Fitting a nanobody to a mixed-charge face of an ADF-H domain

How do you bind a surface where opposite charges sit side by side? This site on an ADF-H domain-containing protein from Kickxellaceae combines acidic side chains, basic side chains and a loop with exposed backbone. A charge that suits one neighbor may repel the next, and any polar group that gets buried needs a partner to replace water.

Target sequence: MNSATCDIDTIVLDNVKKLRLAKQNADTIMAYMMKIDRNTHTVVEDEYYAETTLGELAEELPIGSPRYLLLSYSYKHGDGRVSYPLVLVYYCPVSARPDDLMLYACKLNIFVKLAKLDKTFTLTDSESLTQEWLDQNVTKHAS

Starting nanobody: EVQLVESGGGVVQPGGSLRLSCVASRIDFSKLRYAWYRQTPGNQRDWLATIRPSGSGRYADSVKGRFTVSRDNAKNTVYLQMNSLRPEDTALYYCRDKDYDYWGQGTLVTVSS

Computed backbone of the complex, before any changes:
């Protein structure tokens, strides 16, 4: 079987590329929510957010299903410089089915490789998706 | 196991109305988000409307003003009220649990004279 066709919908890779190249804005967040189809085991689109907030994204995260959530947010460095890191939030809620957790865990490494992603942070509680949480993980990743 | 059952599809003339129902089996229904989608042959499923636990609905531009999503938590049921139906609304209509990623089997709506 062709692993690329079975693993990731081509629209997903296209939209990851579009988000990576999108014009950055300090006032808002761009995000791309992705899921795995239980029948095909393929990473597919859930929803694209051209303009959102961390609070709104936290409310969009499913109570009982994992997600791959890609976002670009404004990170202020110690010297005052601002950058826009691209972060994959690997969302694994405690209420998720064990089969779903296994499926997302198994696909994570190939997805990260094919989507050419660098920063991946695990989130288990949607209410913890905050500026502080992201900043802490980005700072830790840089060291 | 069957989590969602749609019903209420049928044949209706242009300009007519139809109400679809989606019965969910989950006891925590009142906390979950549900959505309606439709699919025509050869195409992907199109999002139509989402209803939140609060009862507030969001709609695709193609159906705004014609379709209304609602819920009855006592009956574990989500409704899609479809008014001013057009031939292009002919499709298989699906209910989706957005929090646990379950789909129903679909109910067919045909709009024709």
């Amino acid at each position: 079987m062709n692993s690329a066709t079975c693993d990731i919908d081509t629209i997903v890779l296209d939209n990851v590329k579009k988000l990576r190249l999108a014009k950055q804005n300090a006032d808002t967040i761009m995000a791309y929510m992705m899921k795995i189809d239980r029948n095909t085991h393929t990473v597919v689109e859930d929803e694209y957010y051209a303009e959102t907030t961390l609070g709104e994204l936290a409310e969009e995260l499913p109570i009982g299903s994992p997600r791959y959530l890609l976002l670009s947010y404004s990170y202020k460095h110690g010297d005052g410089r601002v950058s826009y890191p691209l972060v994959l939030v690997y969302y694994c809620p405690v209420s998720a089915r064990p089969d779903d957790l296994m499926l997302y865990a198994c696909k994570l490494n190939i997805f990260v490789k094919l989507a050419k992603l660098d920063k991946t942070f695990t989130l288990t509680d949607s209410e913890s998706l905050t500026q502080e949480w992201l900043d802490q993980n980005v700072t830790k990743h840089a060291s | 196991e069957v989590q969602l059952v749609e019903s209420g599809g049928g044949v209706v003339q242009p300009g007519g109305s139809l109400r679809l129902s989606c019965v969910a089996s989950r006891i925590d229904f009142s906390k979950l988000r549900y959505a309606w989608y439709r699919q025509t042959p050869g195409n992907q499923r199109d999002w139509l409307a989402t209803i939140r636990p609060s009862g507030s609905g969001r709609y695709a531009d193609s159906v705004k003003g014609r379709f209304t999503v609602s819920r009855d938590n006592a009956k574990n049921t989500v409704y899609l009220q479809m008014n001013s139906l057009r031939p292009e609304d002919t499709a298989l209509y699906y209910c989706r649990d957005k929090d646990y990623d379950y789909w129903g089997q679909g109910t067919l709506v045909t709009v024709s004279s």

All structures and verdicts on binding here come from computation, not experiment. Numbering runs sequentially along each chain, without an antibody numbering scheme. Mutated residues belong to the binder, and the residues they touch belong to the target.

1. The first mutant combines p.Arg33Lys in CDR1 with p.Arg96Asn and p.Tyr100Trp in CDR3. Arg33 bonds to Glu60, Arg96 pairs with Asp46 but sits near the positive Lys35 and Arg67, and Tyr100 touches Arg38 and Gly64. It ranks higher and becomes the running best. Lys33 hydrogen-bonds to the backbone of Glu59 and Leu61, Trp100 extends its packing to Ser95, and Asn96 makes no steady contact. The binder's Lys98 now pairs with Asp46 and Glu47. Relieved repulsion may help, though the mutations share the credit.

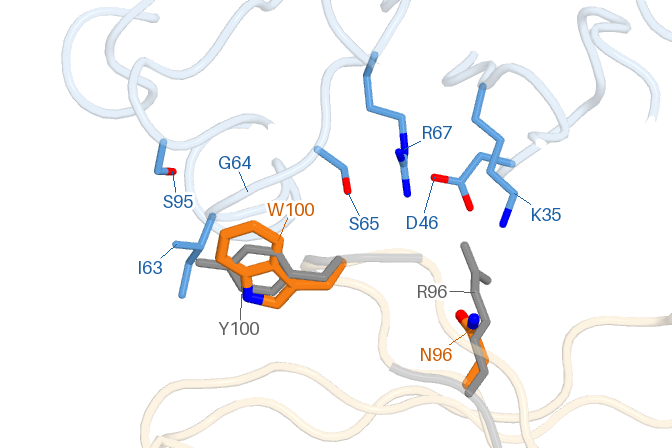
Binder mutations p.Tyr100Trp and p.Arg96Asn near target Lys35, Arg67 and Ser95, with old side chains gray, new ones orange and target residues blue. These views use one predicted model apiece and draw its polar contacts as dashes; the text counts only contacts that most of the models share.

2. Next come p.Arg58His, p.Asp99Gly and p.Asp101Leu. Arg58, in CDR2, pairs with Glu47 and Glu60. In CDR3, Asp99 hydrogen-bonds along the Ile63–Ser65 loop, and Asp101 pairs with Lys35 and Arg67. The predicted loss is large, with no reliable binding mode. Removing so many complementary charges together is probably too costly.

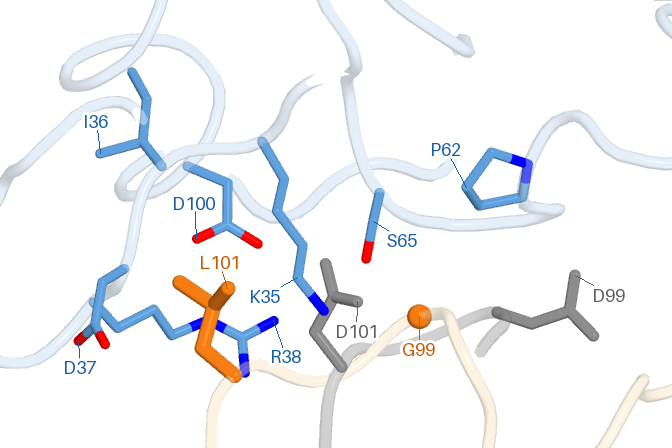
Mutations p.Asp99Gly and p.Asp101Leu, overlaid on the earlier pose near target Lys35, Arg38 and Ser65.

3. With p.Leu32Tyr, p.Asn96Arg and p.Lys98Arg, three side chains grow. Leu32 grazes Ile63, Asn96 has no steady partner, and Lys98 pairs with Asp46 and Glu47. This mutant ranks lower. Tyr32 packs against Ile63 and both arginines reach Asp46, but both also approach Arg67, and Arg96 nears Lys35. Repulsion plausibly outweighs the new attractions.

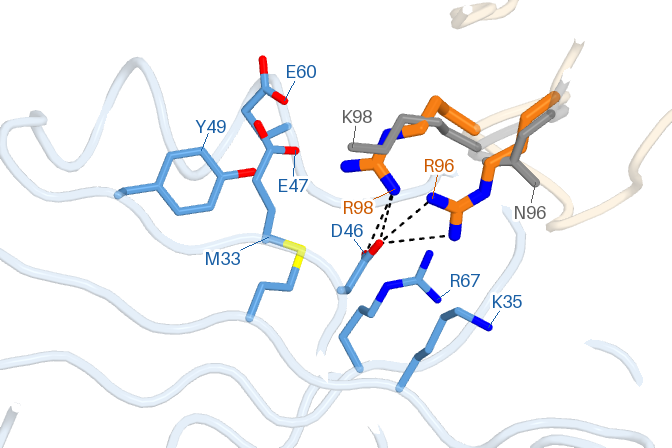
Mutations p.Lys98Arg and p.Asn96Arg among target Lys35, Asp46, Glu60 and Arg67.

4. Here p.Lys33Asp, p.Lys98Arg and p.Trp100Tyr alter the contacts with Glu59–Leu61, Asp46/Glu47 and Gly64/Ser95, respectively. The modelled interface deteriorates sharply, and placement becomes uncertain. Tyr100 and Arg98 have each appeared in well-defined complexes, so suspicion falls on Asp33, which would face backbone carbonyls and Glu60 with a negative charge.

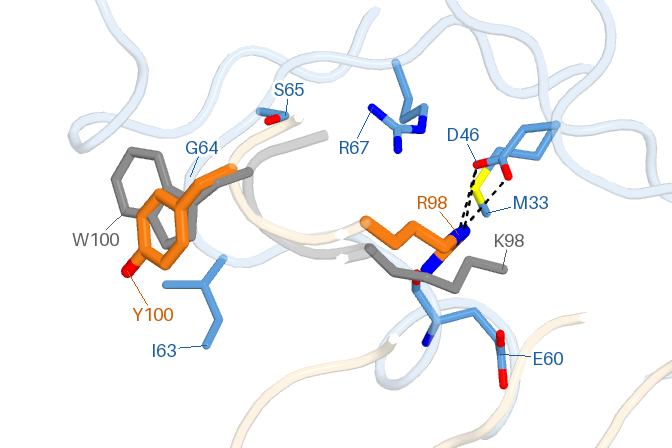
Mutations p.Lys98Arg and p.Trp100Tyr near target Asp46, Gly64 and Arg67.

5. The pair p.Gly57Thr in CDR2 and p.Asn96Tyr in CDR3 replaces residues with no steady target contact. A predicted gain makes this the running best. Tyr96 hydrogen-bonds to Lys35, while Thr57 still has no partner. Tyrosine seems to offer reach without adding charge, although an indirect effect of Thr57 cannot be excluded.

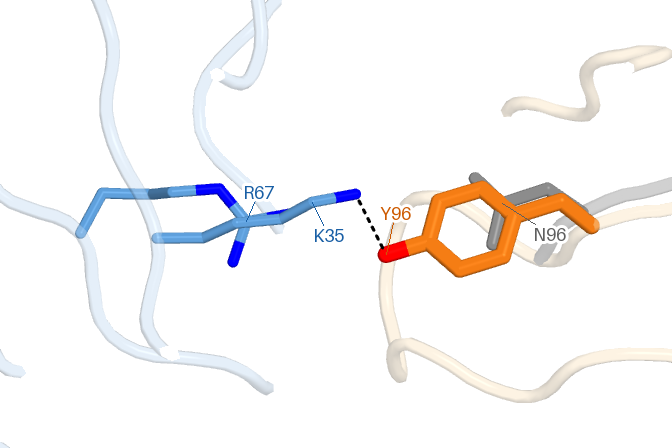
Mutation p.Asn96Tyr beside target Lys35 and Arg67.

6. At the end of CDR3 come p.Asp101His and p.Tyr102Thr. Asp101 bonds to Arg38, Ser65 and Arg67, whereas Tyr102 only brushes Arg38 and Arg97. The mutant ranks far lower and has no dependable pose. Losing the carboxylate that pairs with Arg67 is the likelier cause.

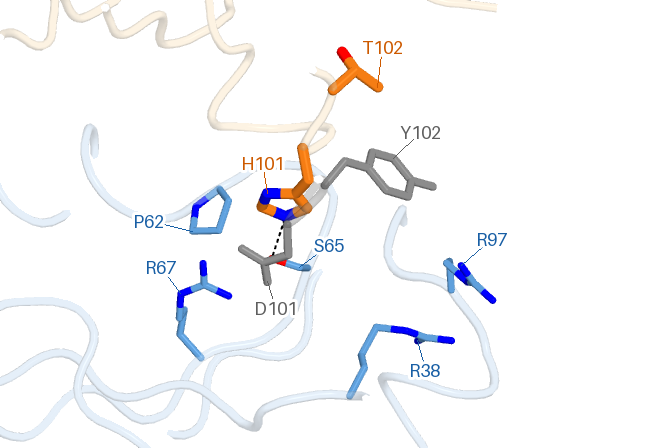
Mutations p.Asp101His and p.Tyr102Thr near target Arg38, Ser65, Arg67 and Arg97.

7. In CDR1, p.Lys31Leu and p.Lys33Met replace a lysine that skims Ile63 and another that bonds to the Glu59 and Leu61 backbone. The result is a large predicted loss. Leu31 finds no steady partner, and Met33 packs against Glu60 without the hydrogen bonds. Methionine approximates lysine's shape, so the charged tip probably matters.

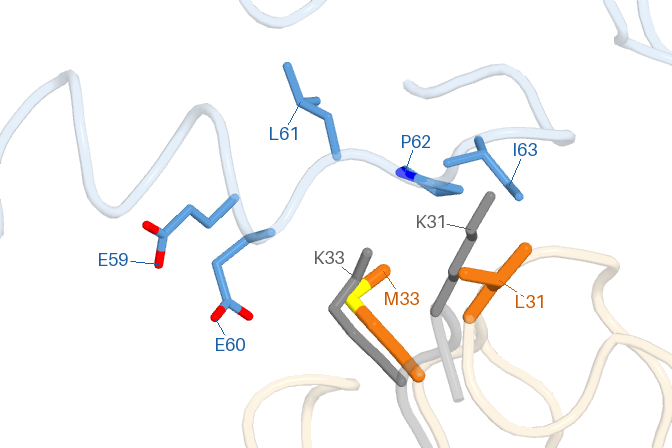
Mutations p.Lys33Met and p.Lys31Leu along target Glu59 to Ile63.

8. The mutations p.Lys98Phe, p.Asp99Tyr and p.Tyr102Trp add aromatic bulk to CDR3. Lys98 pairs with Asp46, Asp99 grips the Ile63–Ser65 loop, and Tyr102 makes only glancing contact. The modelled interface deteriorates badly, leaving no trustworthy arrangement. Large rings may fit poorly where polar groups approach the target so closely.

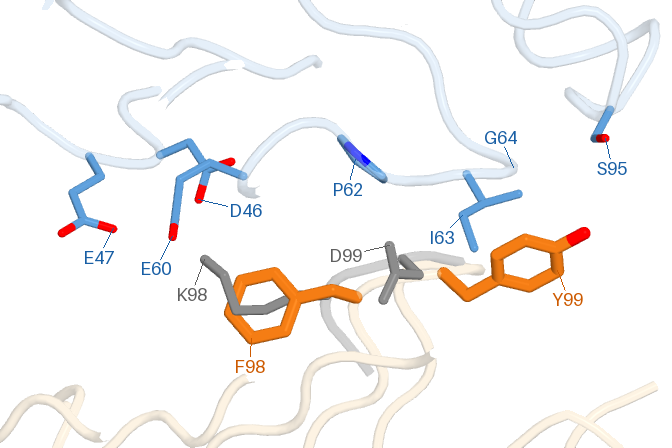
Mutations p.Asp99Tyr and p.Lys98Phe near target Asp46, Ile63 and Gly64.

9. This mutant joins p.Lys33His with p.Asp99Tyr, changing residues that bond to the backbone at Glu59/Leu61 and Ile63–Ser65. It ranks much lower, with no convincing pose. Histidine lacks lysine's reach and is mostly neutral, while tyrosine is much bulkier than aspartate, so either could be responsible.

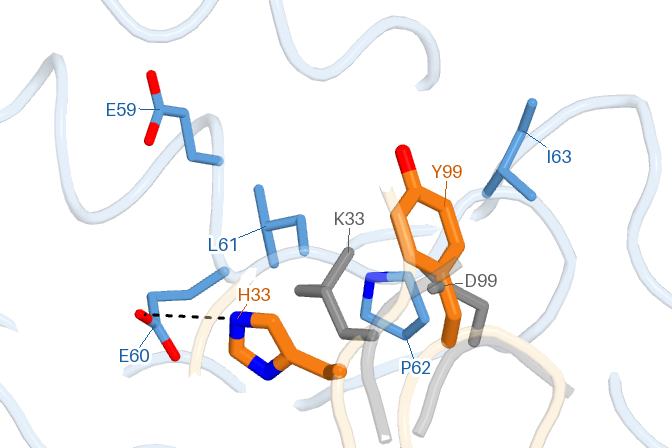
Mutations p.Asp99Tyr and p.Lys33His beside target Glu59 to Ile63.

10. Now p.Tyr96Trp, p.Lys98His and p.Tyr102Glu change a hydrogen-bond partner of Lys35, a salt-bridge partner of Asp46 and a loose neighbor of Arg97. A predicted loss follows. Trp96 packs on Lys35, His98 hydrogen-bonds to Asp46, and Glu102 pairs with Arg97. Meanwhile the binder's Asp101 leaves Ser65 and Arg67 for a salt bridge with Arg38, apparently a poor trade.

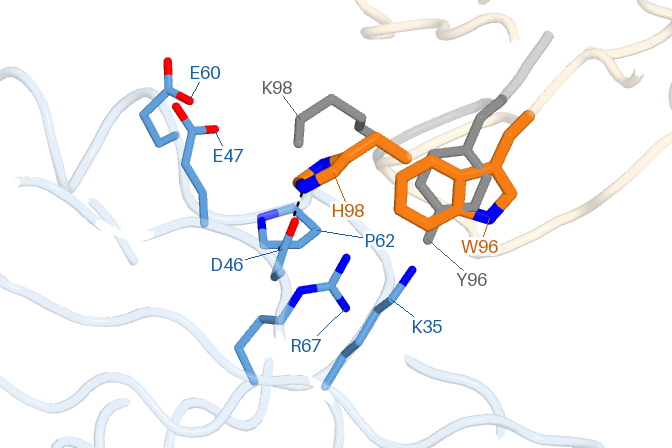
Mutations p.Lys98His and p.Tyr96Trp near target Lys35, Asp46 and Arg67.

11. In CDR2, p.Arg52Tyr and p.Arg58Lys replace arginines that both pair with Glu60, with Arg58 also reaching Glu47. The modelled interface improves, and this mutant becomes the running best. Tyr52 packs against Glu59 and Glu60 and hydrogen-bonds to the latter. Lys58 retains the salt bridges, though the binder's Lys98 lets go of Asp46. A ring may cover these glutamates usefully while lysine supplies the countercharge.

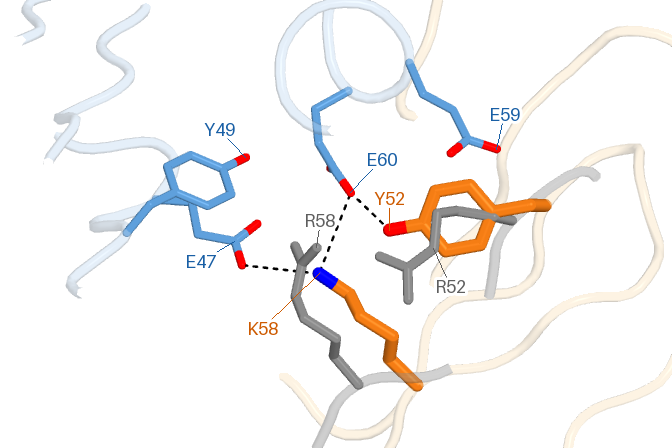
Mutations p.Arg58Lys and p.Arg52Tyr facing target Glu47, Glu59 and Glu60.

12. The next set is p.Lys31Ile, p.Asp99Val and p.Trp100Tyr. Lys31 lightly touches Ile63, Asp99 bonds along the loop, and Trp100 rests on Gly64 and Ser95. The mutant ranks far lower, with its position unresolved. Valine's side chain cannot hydrogen-bond, making it a plausible culprit.

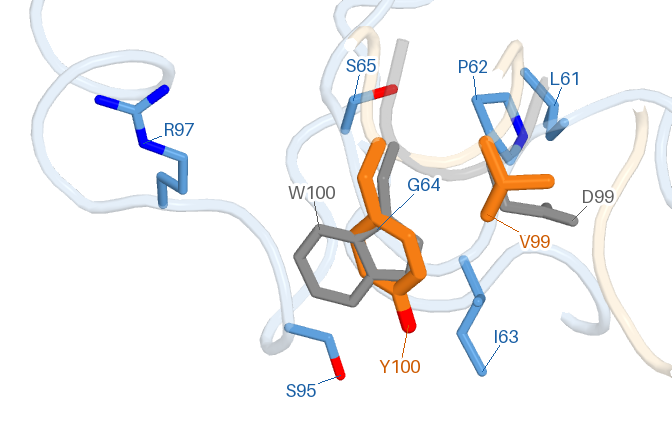
Mutations p.Asp99Val and p.Trp100Tyr along target Ile63, Gly64 and Ser65.

13. With p.Lys98Arg and p.Asp99Thr, a lysine that now only grazes the target changes alongside the loop-binding aspartate. The predicted loss is substantial. Thr99 keeps backbone bonds to Ser65 but loses Ile63 and Gly64. Arg98 pairs with Asp46 yet nears Arg67, and the binder's Lys33 swaps its backbone bonds for a Glu60 salt bridge. New ion pairs seem unable to replace the backbone recognition.

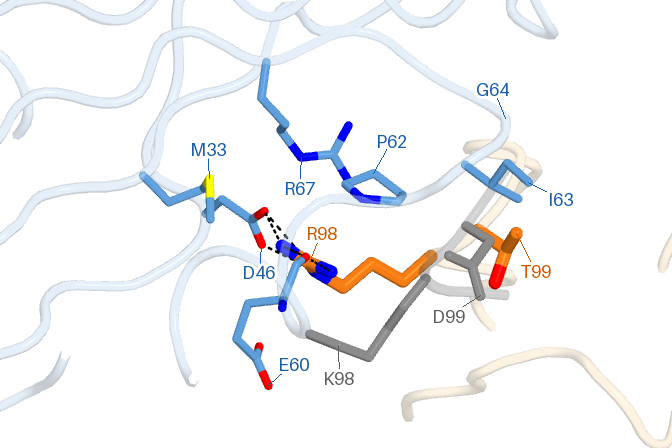
Mutations p.Asp99Thr and p.Lys98Arg near target Asp46, Ile63, Gly64 and Arg67.

14. The pair p.Tyr52Gln and p.Lys98Asn removes the ring covering Glu59 and Glu60 and the lysine lying loosely near Glu47. The modelled interface deteriorates greatly. Both amides make only faint contact, and the binder's Lys33 loses its Glu60 packing and Leu61 bond. Lost packing and reduced positive charge may both contribute.

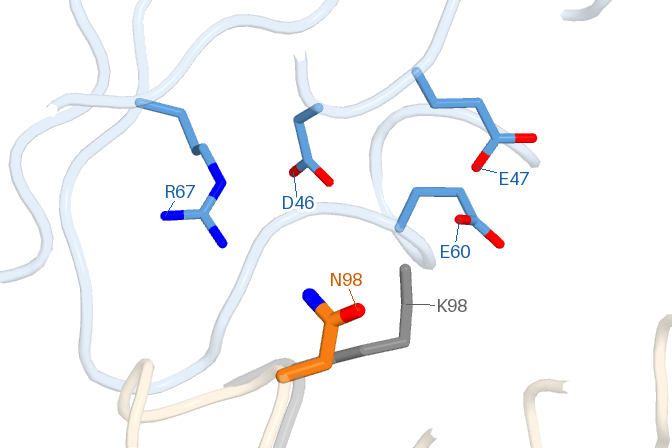
Mutation p.Lys98Asn among target Asp46, Glu47, Glu60 and Arg67.

15. In p.Tyr52Ser with p.Tyr102Arg, the tyrosine on Glu59 and Glu60 changes together with the one brushing Arg38 and Arg97. The mutant ranks lower. Ser52 has no steady contact, Arg102 merely grazes Arg38, and the binder's Trp100 slips off Ser95. Serine's hydroxyl is probably too short in reach to stand in for tyrosine's.

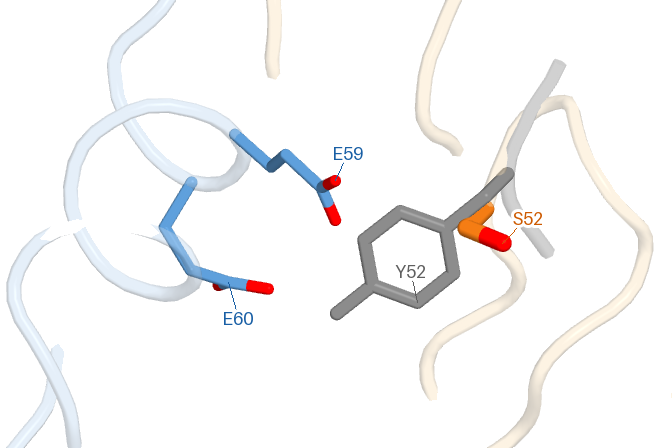
Mutation p.Tyr52Ser opposite target Glu59 and Glu60.

The overall best is mutant 11, which ranks far higher than the start and has a confidently predicted interface. It carries p.Arg33Lys, p.Arg52Tyr, p.Gly57Thr, p.Arg58Lys, p.Arg96Tyr and p.Tyr100Trp.

Final sequence: EVQLVESGGGVVQPGGSLRLSCVASRIDFSKLKYAWYRQTPGNQRDWLATIYPSGSTKYADSVKGRFTVSRDNAKNTVYLQMNSLRPEDTALYYCYDKDWDYWGQGTLVTVSS

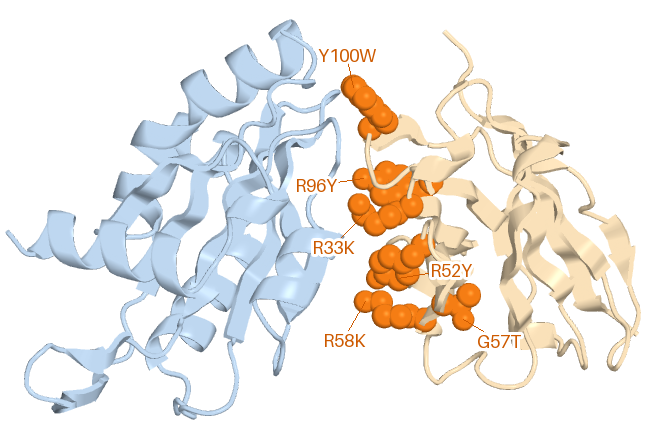
The final complex, with the target pale blue, the binder pale orange and side chains that differ from the start as orange spheres.

What does this target want? No mutation is tested alone, but the predictions favor a binder that engages its exposed backbone: Lys33 against Glu59 and Leu61, and a short carboxylate, Asp99, along Ile63–Ser65. They also favor well-placed charges, with Asp101 facing Arg67 and Lys58 facing Glu47 and Glu60. Aromatics that can also hydrogen-bond suit the remaining sites: Tyr52 on Glu59 and Glu60, Tyr96 at Lys35, and Trp100 over Gly64 and Ser95.

The predictions argue against arginine at binder positions 96 and 98, close to the target's Arg67, and against small polar residues at 52. Above all, they discourage replacing Lys33, Asp99 or Asp101, even when the mutant gains a salt bridge elsewhere.